A binder for this site on bacterial 4a-hydroxytetrahydrobiopterin dehydratase faces a mixed chemical problem. The surface is mostly helical, with leucine, valine and methionine lying among asparagines and charged side chains. Covering the nonpolar groups is useful, but any polar neighbor that loses its water in the process needs a new hydrogen-bonding partner.

Target sequence: MLISPDEINKSLSNYGWKYNNNKITKSYSFNAYINGIDFVNRIAELAEKNNHHPDIYIGWCNVDISITSNDMGGVTTNCVNLGMGIDNIFEQIEQK

The binder is a nanobody of 125 residues, with this starting sequence: DVQLVESGGGLVQPGGSLRLSCAASGFSISRYFVGWFRQAPGKEREFIGAISGVLNILYYADSEQGRFTISRDNSKNTLYLQMNSLRPEDTAVYYCAKILYYVEDRNGPEDIAYWGQGTLVTVSS

Computed backbone of the complex, before any changes:
Amino acid sequence: MLISPDEINKSLSNYGWKYNNNKITKSYSFNAYINGIDFVNRIAELAEKNNHHPDIYIGWCNVDISITSNDMGGVTTNCVNLGMGIDNIFEQIEQK
Amino acid sequence: DVQLVESGGGLVQPGGSLRLSCAASGFSISRYFVGWFRQAPGKEREFIGAISGVLNILYYADSEQGRFTISRDNSKNTLYLQMNSLRPEDTAVYYCAKILYYVEDRNGPEDIAYWGQGTLVTVSS
């Protein structure tokens, strides 16, 4: 089910997710490069189970996530659910 | 640390009602999927329903017949399960969970981030 930009901003902006260009995006920072890789691997497992794959950019101790539904032509409730699942994974990552 | 503590279980007669509570700490239930499961003796843990924190959408298992209602009090960080018209087959340990991911198309949680300890509900004459 598609979600309007206004509803996306109302529900998600306080949690670090931004709506731009028909996508939701968030950036995550890590104390070590390998923690970002571990994060990406865990996201990949979730994406395979859901058959819904975010775009992932891996920088130096930073990971940028972008989510949309190409099939539906926008941000859906499943996109938001995937984003919250990714937030859950981030909270489980042990950083030193 | 994340904790989920269920309460309100006990012995109840058929046709009766109980309200279960799940006090959450270490995260905000207004942000994440949280839900209820149960496990009857000798059976697999069964999904009852969940609420999407940020979207505030309720999901009930396909097998749910309208006797159970999920609600929450965000100010107390507490999830509730109101169970009405209880039957002996509702006897189970009831668990609260922080759901890692919920798949709308399959109407079910994919993974559980954290489980509560459970509260026993016994429905018997």

All structures here are models, and every change in binding is a prediction rather than a measurement. Residues are numbered sequentially along each chain, not by an antibody scheme. Each round makes one mutation in the parent, the best design so far, within one of its binding loops (CDR1, CDR2 or CDR3).

## Round 1: S52L

Ser52, in the binder's CDR2, only grazes target Asn81. With S52L, computed binding goes up, and this variant becomes the parent.

The leucine lightly reaches target Val80 and Met84 as well as Asn81. Elsewhere, binder Arg31 gains a salt bridge to target Glu91 and binder Val54 meets target Ser11, while binder Leu55 leaves target Thr77. A larger nonpolar side chain probably suits this patch, although its own contacts are faint.

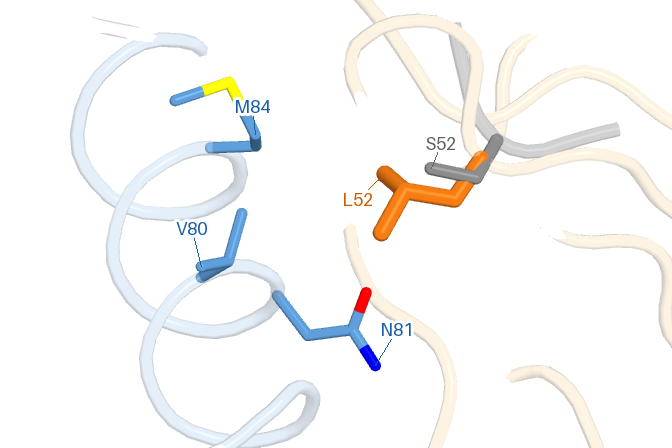
S52L beside target Val80, Asn81 and Met84, with the old side chain gray, the new one orange and target residues blue. Each close-up shows one of several predicted models, with close polar atoms joined by dashes; only those that persist from model to model count as bonds in the text.

## Round 2: S30T

S30T adds a methyl group to a CDR1 serine that brushes target Tyr15. The variant underperforms in silico and is set aside.

Threonine touches Tyr15 just as lightly, and binder Glu110 now rests against target Lys49. These contacts do not explain the decline.

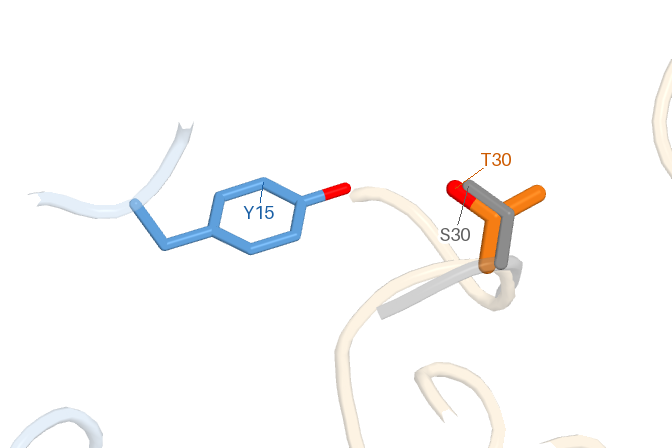
S30T beside target Tyr15.

## Round 3: L55D

Leu55 of CDR2 lies against target Val80, and L55D replaces it with a short, acidic side chain. The mutation is computed to be strongly unfavorable, so leucine stays.

No reliable model of the complex emerges, leaving no new contacts to read. One plausible cost is stripping water from a carboxylate next to a valine.

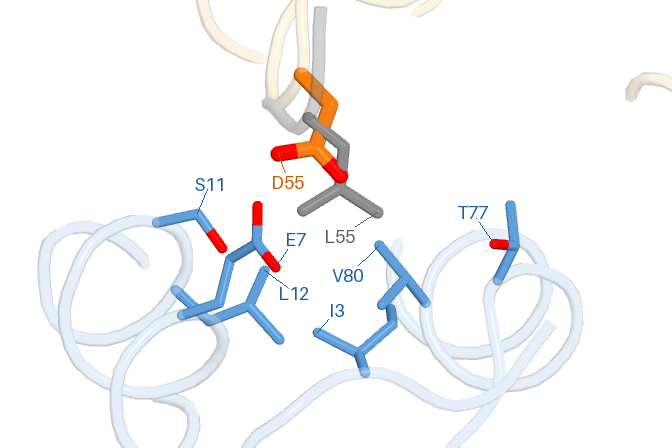
L55D with target residues including Glu7, Leu12, Thr77 and Val80.

## Round 4: V54Y

Val54 in CDR2 nestles among target Ser11, Leu12, Tyr15 and Met84. Computed binding goes down with V54Y, and the parent keeps its valine.

Tyrosine trades target Ser11 for Val80 and hydrogen-bonds to target Asp87. Some neighbors gain contacts, but Asp87 loses its salt bridge with binder Arg31 and its packing against binder Tyr32. The large ring may therefore make its contacts at the expense of CDR1.

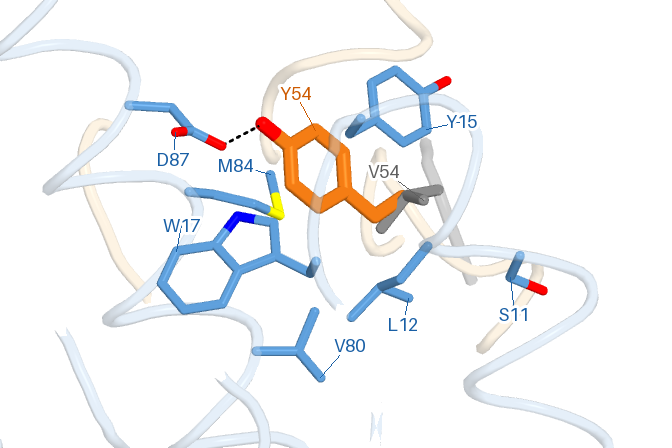
V54Y among target residues including Leu12, Tyr15, Val80, Met84 and Asp87.

## Round 5: Y102Q

Tyr102 in CDR3 makes a backbone hydrogen bond to target Asn81. Y102Q, which swaps its ring for a flexible amide, underperforms badly in silico and is dropped.

The variant cannot be placed on the target with confidence. Since glutamine has the same backbone atoms, the ring may matter for holding the loop in shape.

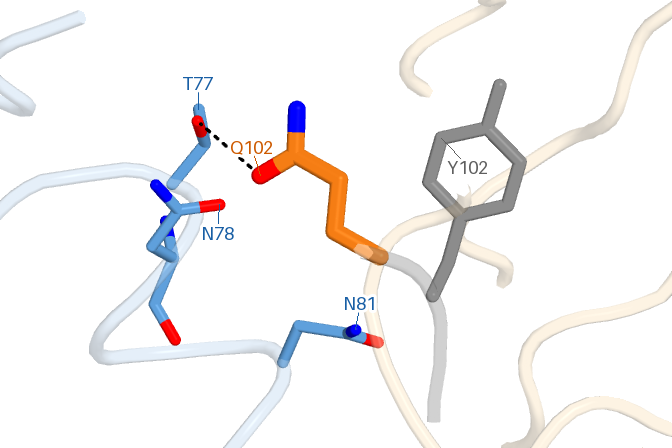
Y102Q near target Thr77, Asn78 and Asn81.

## Round 6: F33V

Phe33 of CDR1 presses on target Asn81, and F33V shrinks it to valine. Computed binding goes up sharply, making this the new parent.

Valine itself hardly reaches Asn81. However, binder Tyr59 now hydrogen-bonds to that asparagine, binder Tyr102 packs against it, and binder Ile57 meets target Thr77. The links from binder Arg31 to target Glu91 and from binder Val54 to target Met84 are lost. The phenyl ring probably kept its neighbors from settling, a reminder that a residue in contact can still be in the way.

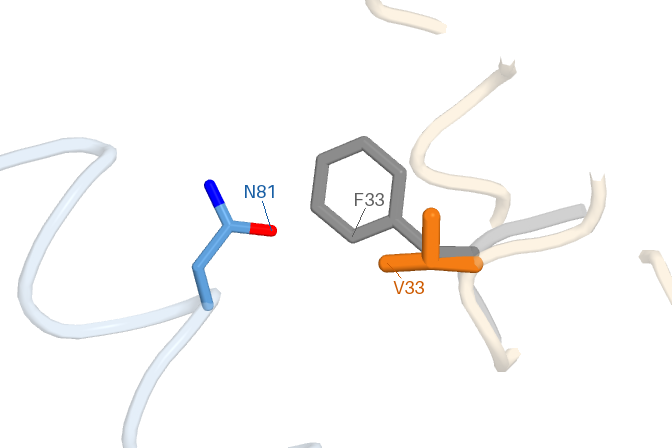
F33V beside target Asn81.

## Round 7: L55S

Binder Leu55 still leans on target Val80, and L55S makes it small and polar without adding charge. Computed binding goes down steeply, and the mutation is not kept.

As with aspartate, the model gives no trustworthy bound arrangement. Charge alone cannot account for both results, which points to the loss of leucine's nonpolar bulk.

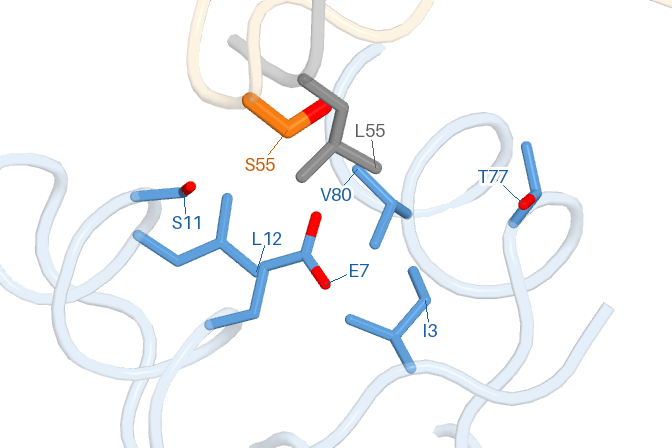
L55S with target residues including Ile3, Leu12, Thr77 and Val80.

## Round 8: V103R

V103R puts a long, positive side chain in CDR3, where valine touches target Asn50. Computed binding is essentially unchanged, and the parent stands.

Arginine keeps that contact and adds a hydrogen bond to the backbone of target Lys49. The bond may only repay the cost of ordering a flexible side chain and displacing water.

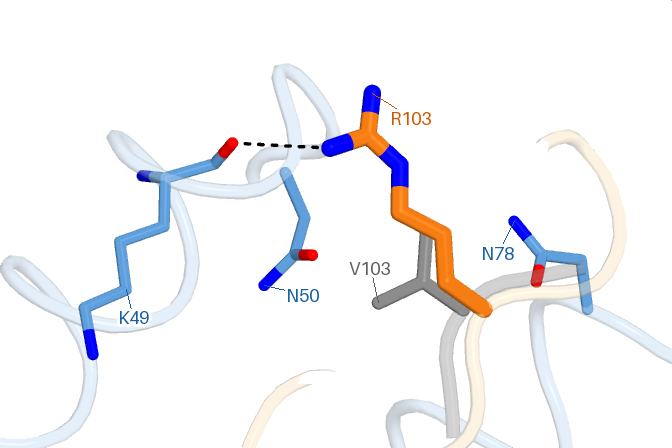
V103R near target Lys49, Asn50 and Asn78.

## Round 9: R31Y

Arg31 in CDR1 lies against target Tyr15 and forms a salt bridge with target Asp87, while sitting near the like charge of target Lys26. R31Y outperforms the parent in silico and is carried forward.

Tyrosine packs against target Tyr15 and Met84 and hydrogen-bonds to target Trp17 and Asp87. Binder Leu52 also settles onto target Val80, and binder Leu100 gains a main-chain hydrogen bond with target Gly85. A ring tipped with a hydroxyl seems to serve both the nonpolar and polar groups here, without repelling the lysine.

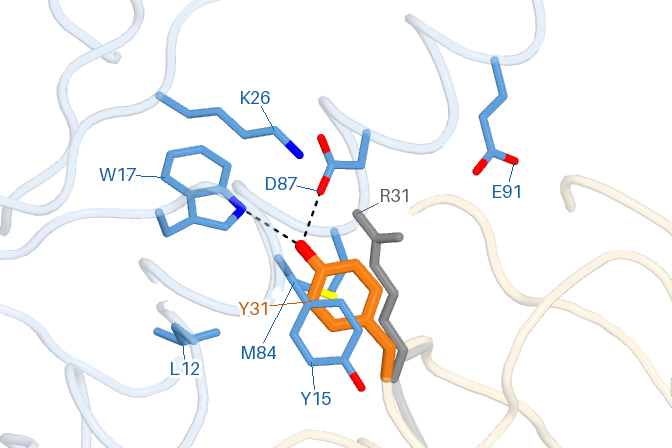
R31Y among target residues including Tyr15, Trp17, Lys26, Met84 and Asp87.

## Round 10: Y31V

Y31V places a small, neutral side chain where binder Tyr31 engages target Tyr15, Trp17, Met84 and Asp87. The change is computed to be unfavorable, so tyrosine remains.

Valine retains only the Tyr15 contact, and binder Val103 slips off target Asn50. Valine also avoids repelling target Lys26, so tyrosine's advantage over it likely comes from reach and hydrogen bonding.

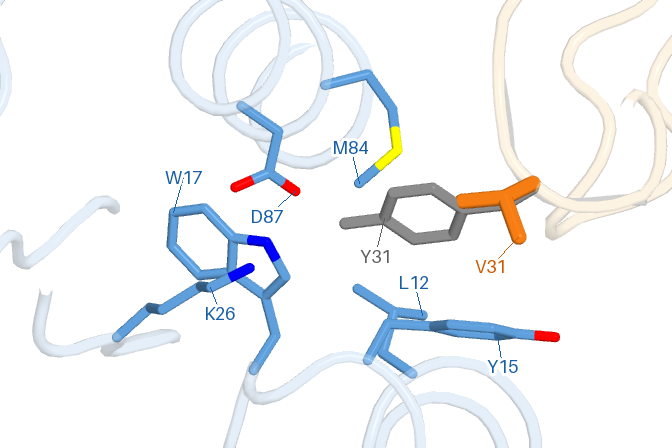
Y31V with target residues including Tyr15, Trp17, Met84 and Asp87.

## Round 11: Y32A

Tyr32 of CDR1 spans target Asp87, Asn88 and Glu91, hydrogen-bonding to the glutamate. When Y32A trims it to a methyl group, computed binding goes down and the parent is retained.

Alanine merely skims target Met84. Binder Leu100 also loses its bond to target Gly85 and its packing on target Asn88, suggesting that the ring both covers the helix and supports CDR3.

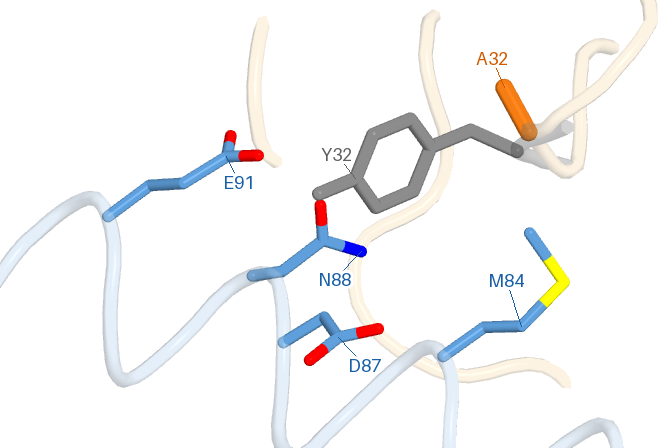
Y32A near target Met84, Asp87, Asn88 and Glu91.

## Round 12: Y102Q

Y102Q now enters a parent in which binder Tyr102 packs against target Asn81. It is computed to be highly unfavorable here too and is discarded.

This time the contacts can be read: glutamine touches target Asn50 and Asn78, with a backbone hydrogen bond to Asn50 and a hydrogen bond to target His52. Meanwhile, binder Ile57, Tyr59 and Ile99 lose their respective links to target Thr77, Asn81 and Asn88. The local gains apparently cannot replace the wider arrangement that tyrosine supports.

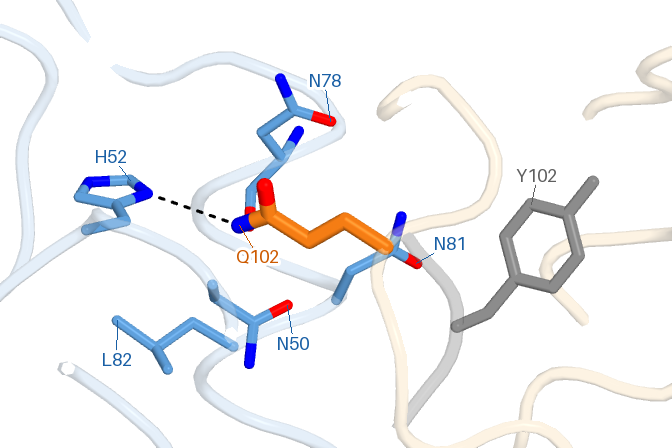
Y102Q among target Asn50, His52, Asn78, Asn81 and Leu82.

## Round 13: L55E

L55E replaces the CDR2 leucine on target Val80 with an acid one carbon longer than aspartate. It underperforms in silico by a wide margin, leaving the parent in place.

Glutamate lies against target Ile3 and Glu7 instead, bringing negative charges together. Binder Val54 also loses target Tyr15, and binder Tyr102 loses target Asn81. Repulsion may add to the penalty, but the likely common cause at this position is lost nonpolar packing.

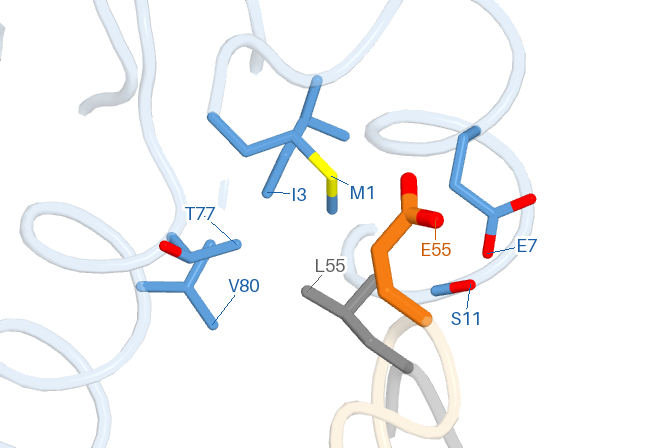
L55E with target residues including Ile3, Glu7 and Val80.

## Round 14: V33T

Binder Val33 sits at the edge of contact with target Asn81 and Met84. V33T, which exchanges a methyl for a hydroxyl, is computed to be about neutral, and valine is kept.

Threonine still grazes Asn81, though binder Tyr102 no longer packs there. Together with F33V, this suggests that small size matters more than polarity at this position.

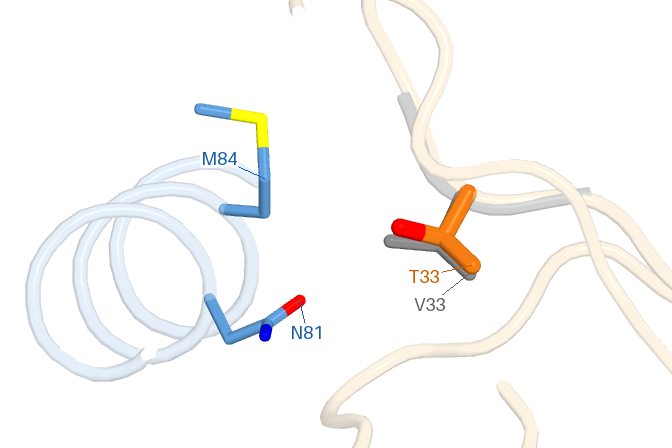
V33T beside target Asn81 and Met84.

## Round 15: Y102W

Y102W enlarges the CDR3 ring that rests on target Asn81. Computed binding goes down, and the parent is unchanged.

Tryptophan makes a backbone hydrogen bond to Asn81 in place of the packing. Binder Tyr59 loses its bond to that residue, and binder Ile57 and Glu104 stop packing on target Thr77. The decline is smaller than with glutamine, so an aromatic ring may help, with tyrosine the better fit.

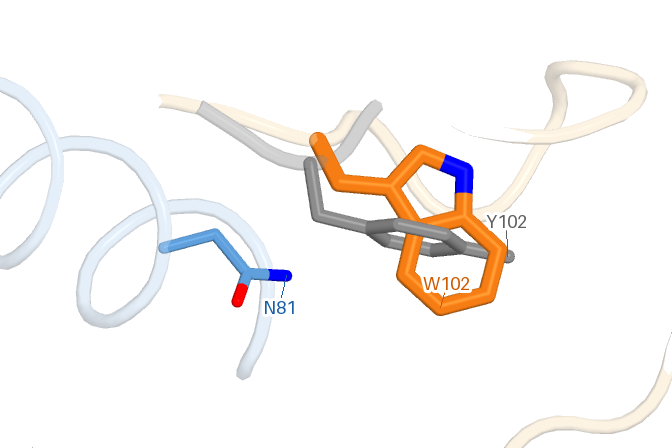
Y102W beside target Asn81.

## Round 16: S30L

S30L puts a larger, nonpolar residue where binder Ser30 lightly meets target Tyr15. The variant performs about like the parent in silico and is not adopted.

Leucine's contact with Tyr15 is equally slight, and binder Val103 loses target Asn50. The position seems to offer little extra packing, and why leucine is tolerated when threonine in an earlier parent is not remains unclear.

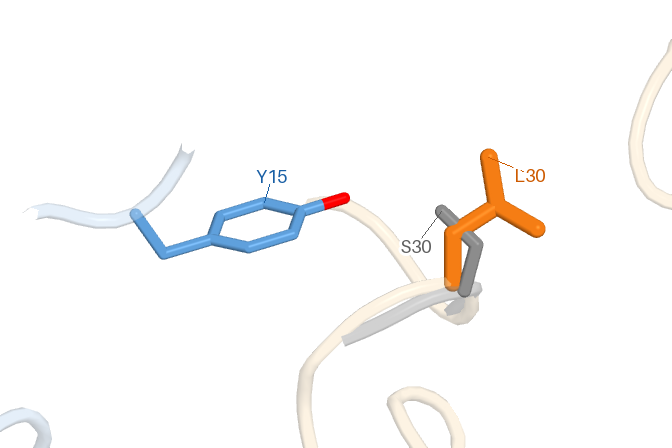
S30L beside target Tyr15.

## Round 17: E104H

Glu104 in CDR3 hydrogen-bonds to target Thr77 and lies against both it and target Asn78. E104H is computed to be unfavorable, so glutamate stays.

Histidine finds no lasting contact, and binder Tyr102 and Val103 lose their packing on target Asn81 and Asn50, respectively. Glutamate probably tethers this stretch of the loop.

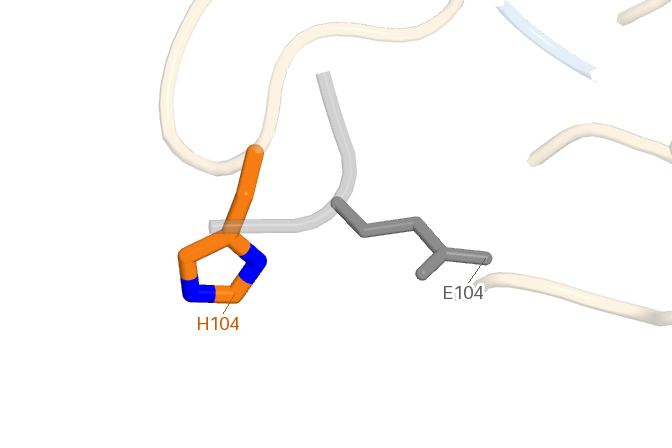
E104H, with the parent laid onto the variant's pose.

## The resulting design

The best design of the series is R31Y/F33V/S52L. It far outperforms the start in silico, and its interface is predicted with confidence.

Final sequence: DVQLVESGGGLVQPGGSLRLSCAASGFSISYYVVGWFRQAPGKEREFIGAILGVLNILYYADSEQGRFTISRDNSKNTLYLQMNSLRPEDTAVYYCAKILYYVEDRNGPEDIAYWGQGTLVTVSS

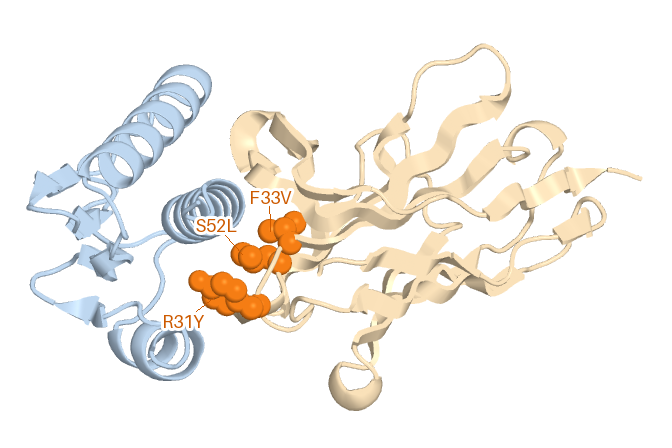
The whole final complex, with the target pale blue, the binder pale orange and the R31Y/F33V/S52L side chains as orange spheres.

## What this target wants from a binder

In CDR1, the predictions favor tyrosines that combine packing with hydrogen bonds: Tyr31 at target Tyr15, Trp17, Met84 and Asp87, and Tyr32 along target Asp87, Asn88 and Glu91. Binder position 33 does better small, as valine or threonine, apparently leaving binder Tyr59 and Tyr102 room at target Asn81.

In CDR2, they favor aliphatic side chains: Leu52 on target Val80 and Met84, Val54 on target Ser11, Leu12 and Tyr15, and especially Leu55 on target Val80.

In CDR3, they favor keeping Tyr102 on target Asn81 and Glu104 on target Thr77. Binder Lys98, Ile99, Leu100, Tyr101 and Glu110 also contribute modelled contacts, though no round tests them.

The predictions argue against acidic or small polar residues at binder position 55, large rings at 33 or 54, small side chains at 31 or 32, and glutamine or tryptophan at 102. The mutations tried at 30 and 103 bring no computed gain. Throughout, a new hydrogen bond is no guarantee of better predicted binding, particularly when neighboring residues lose their contacts.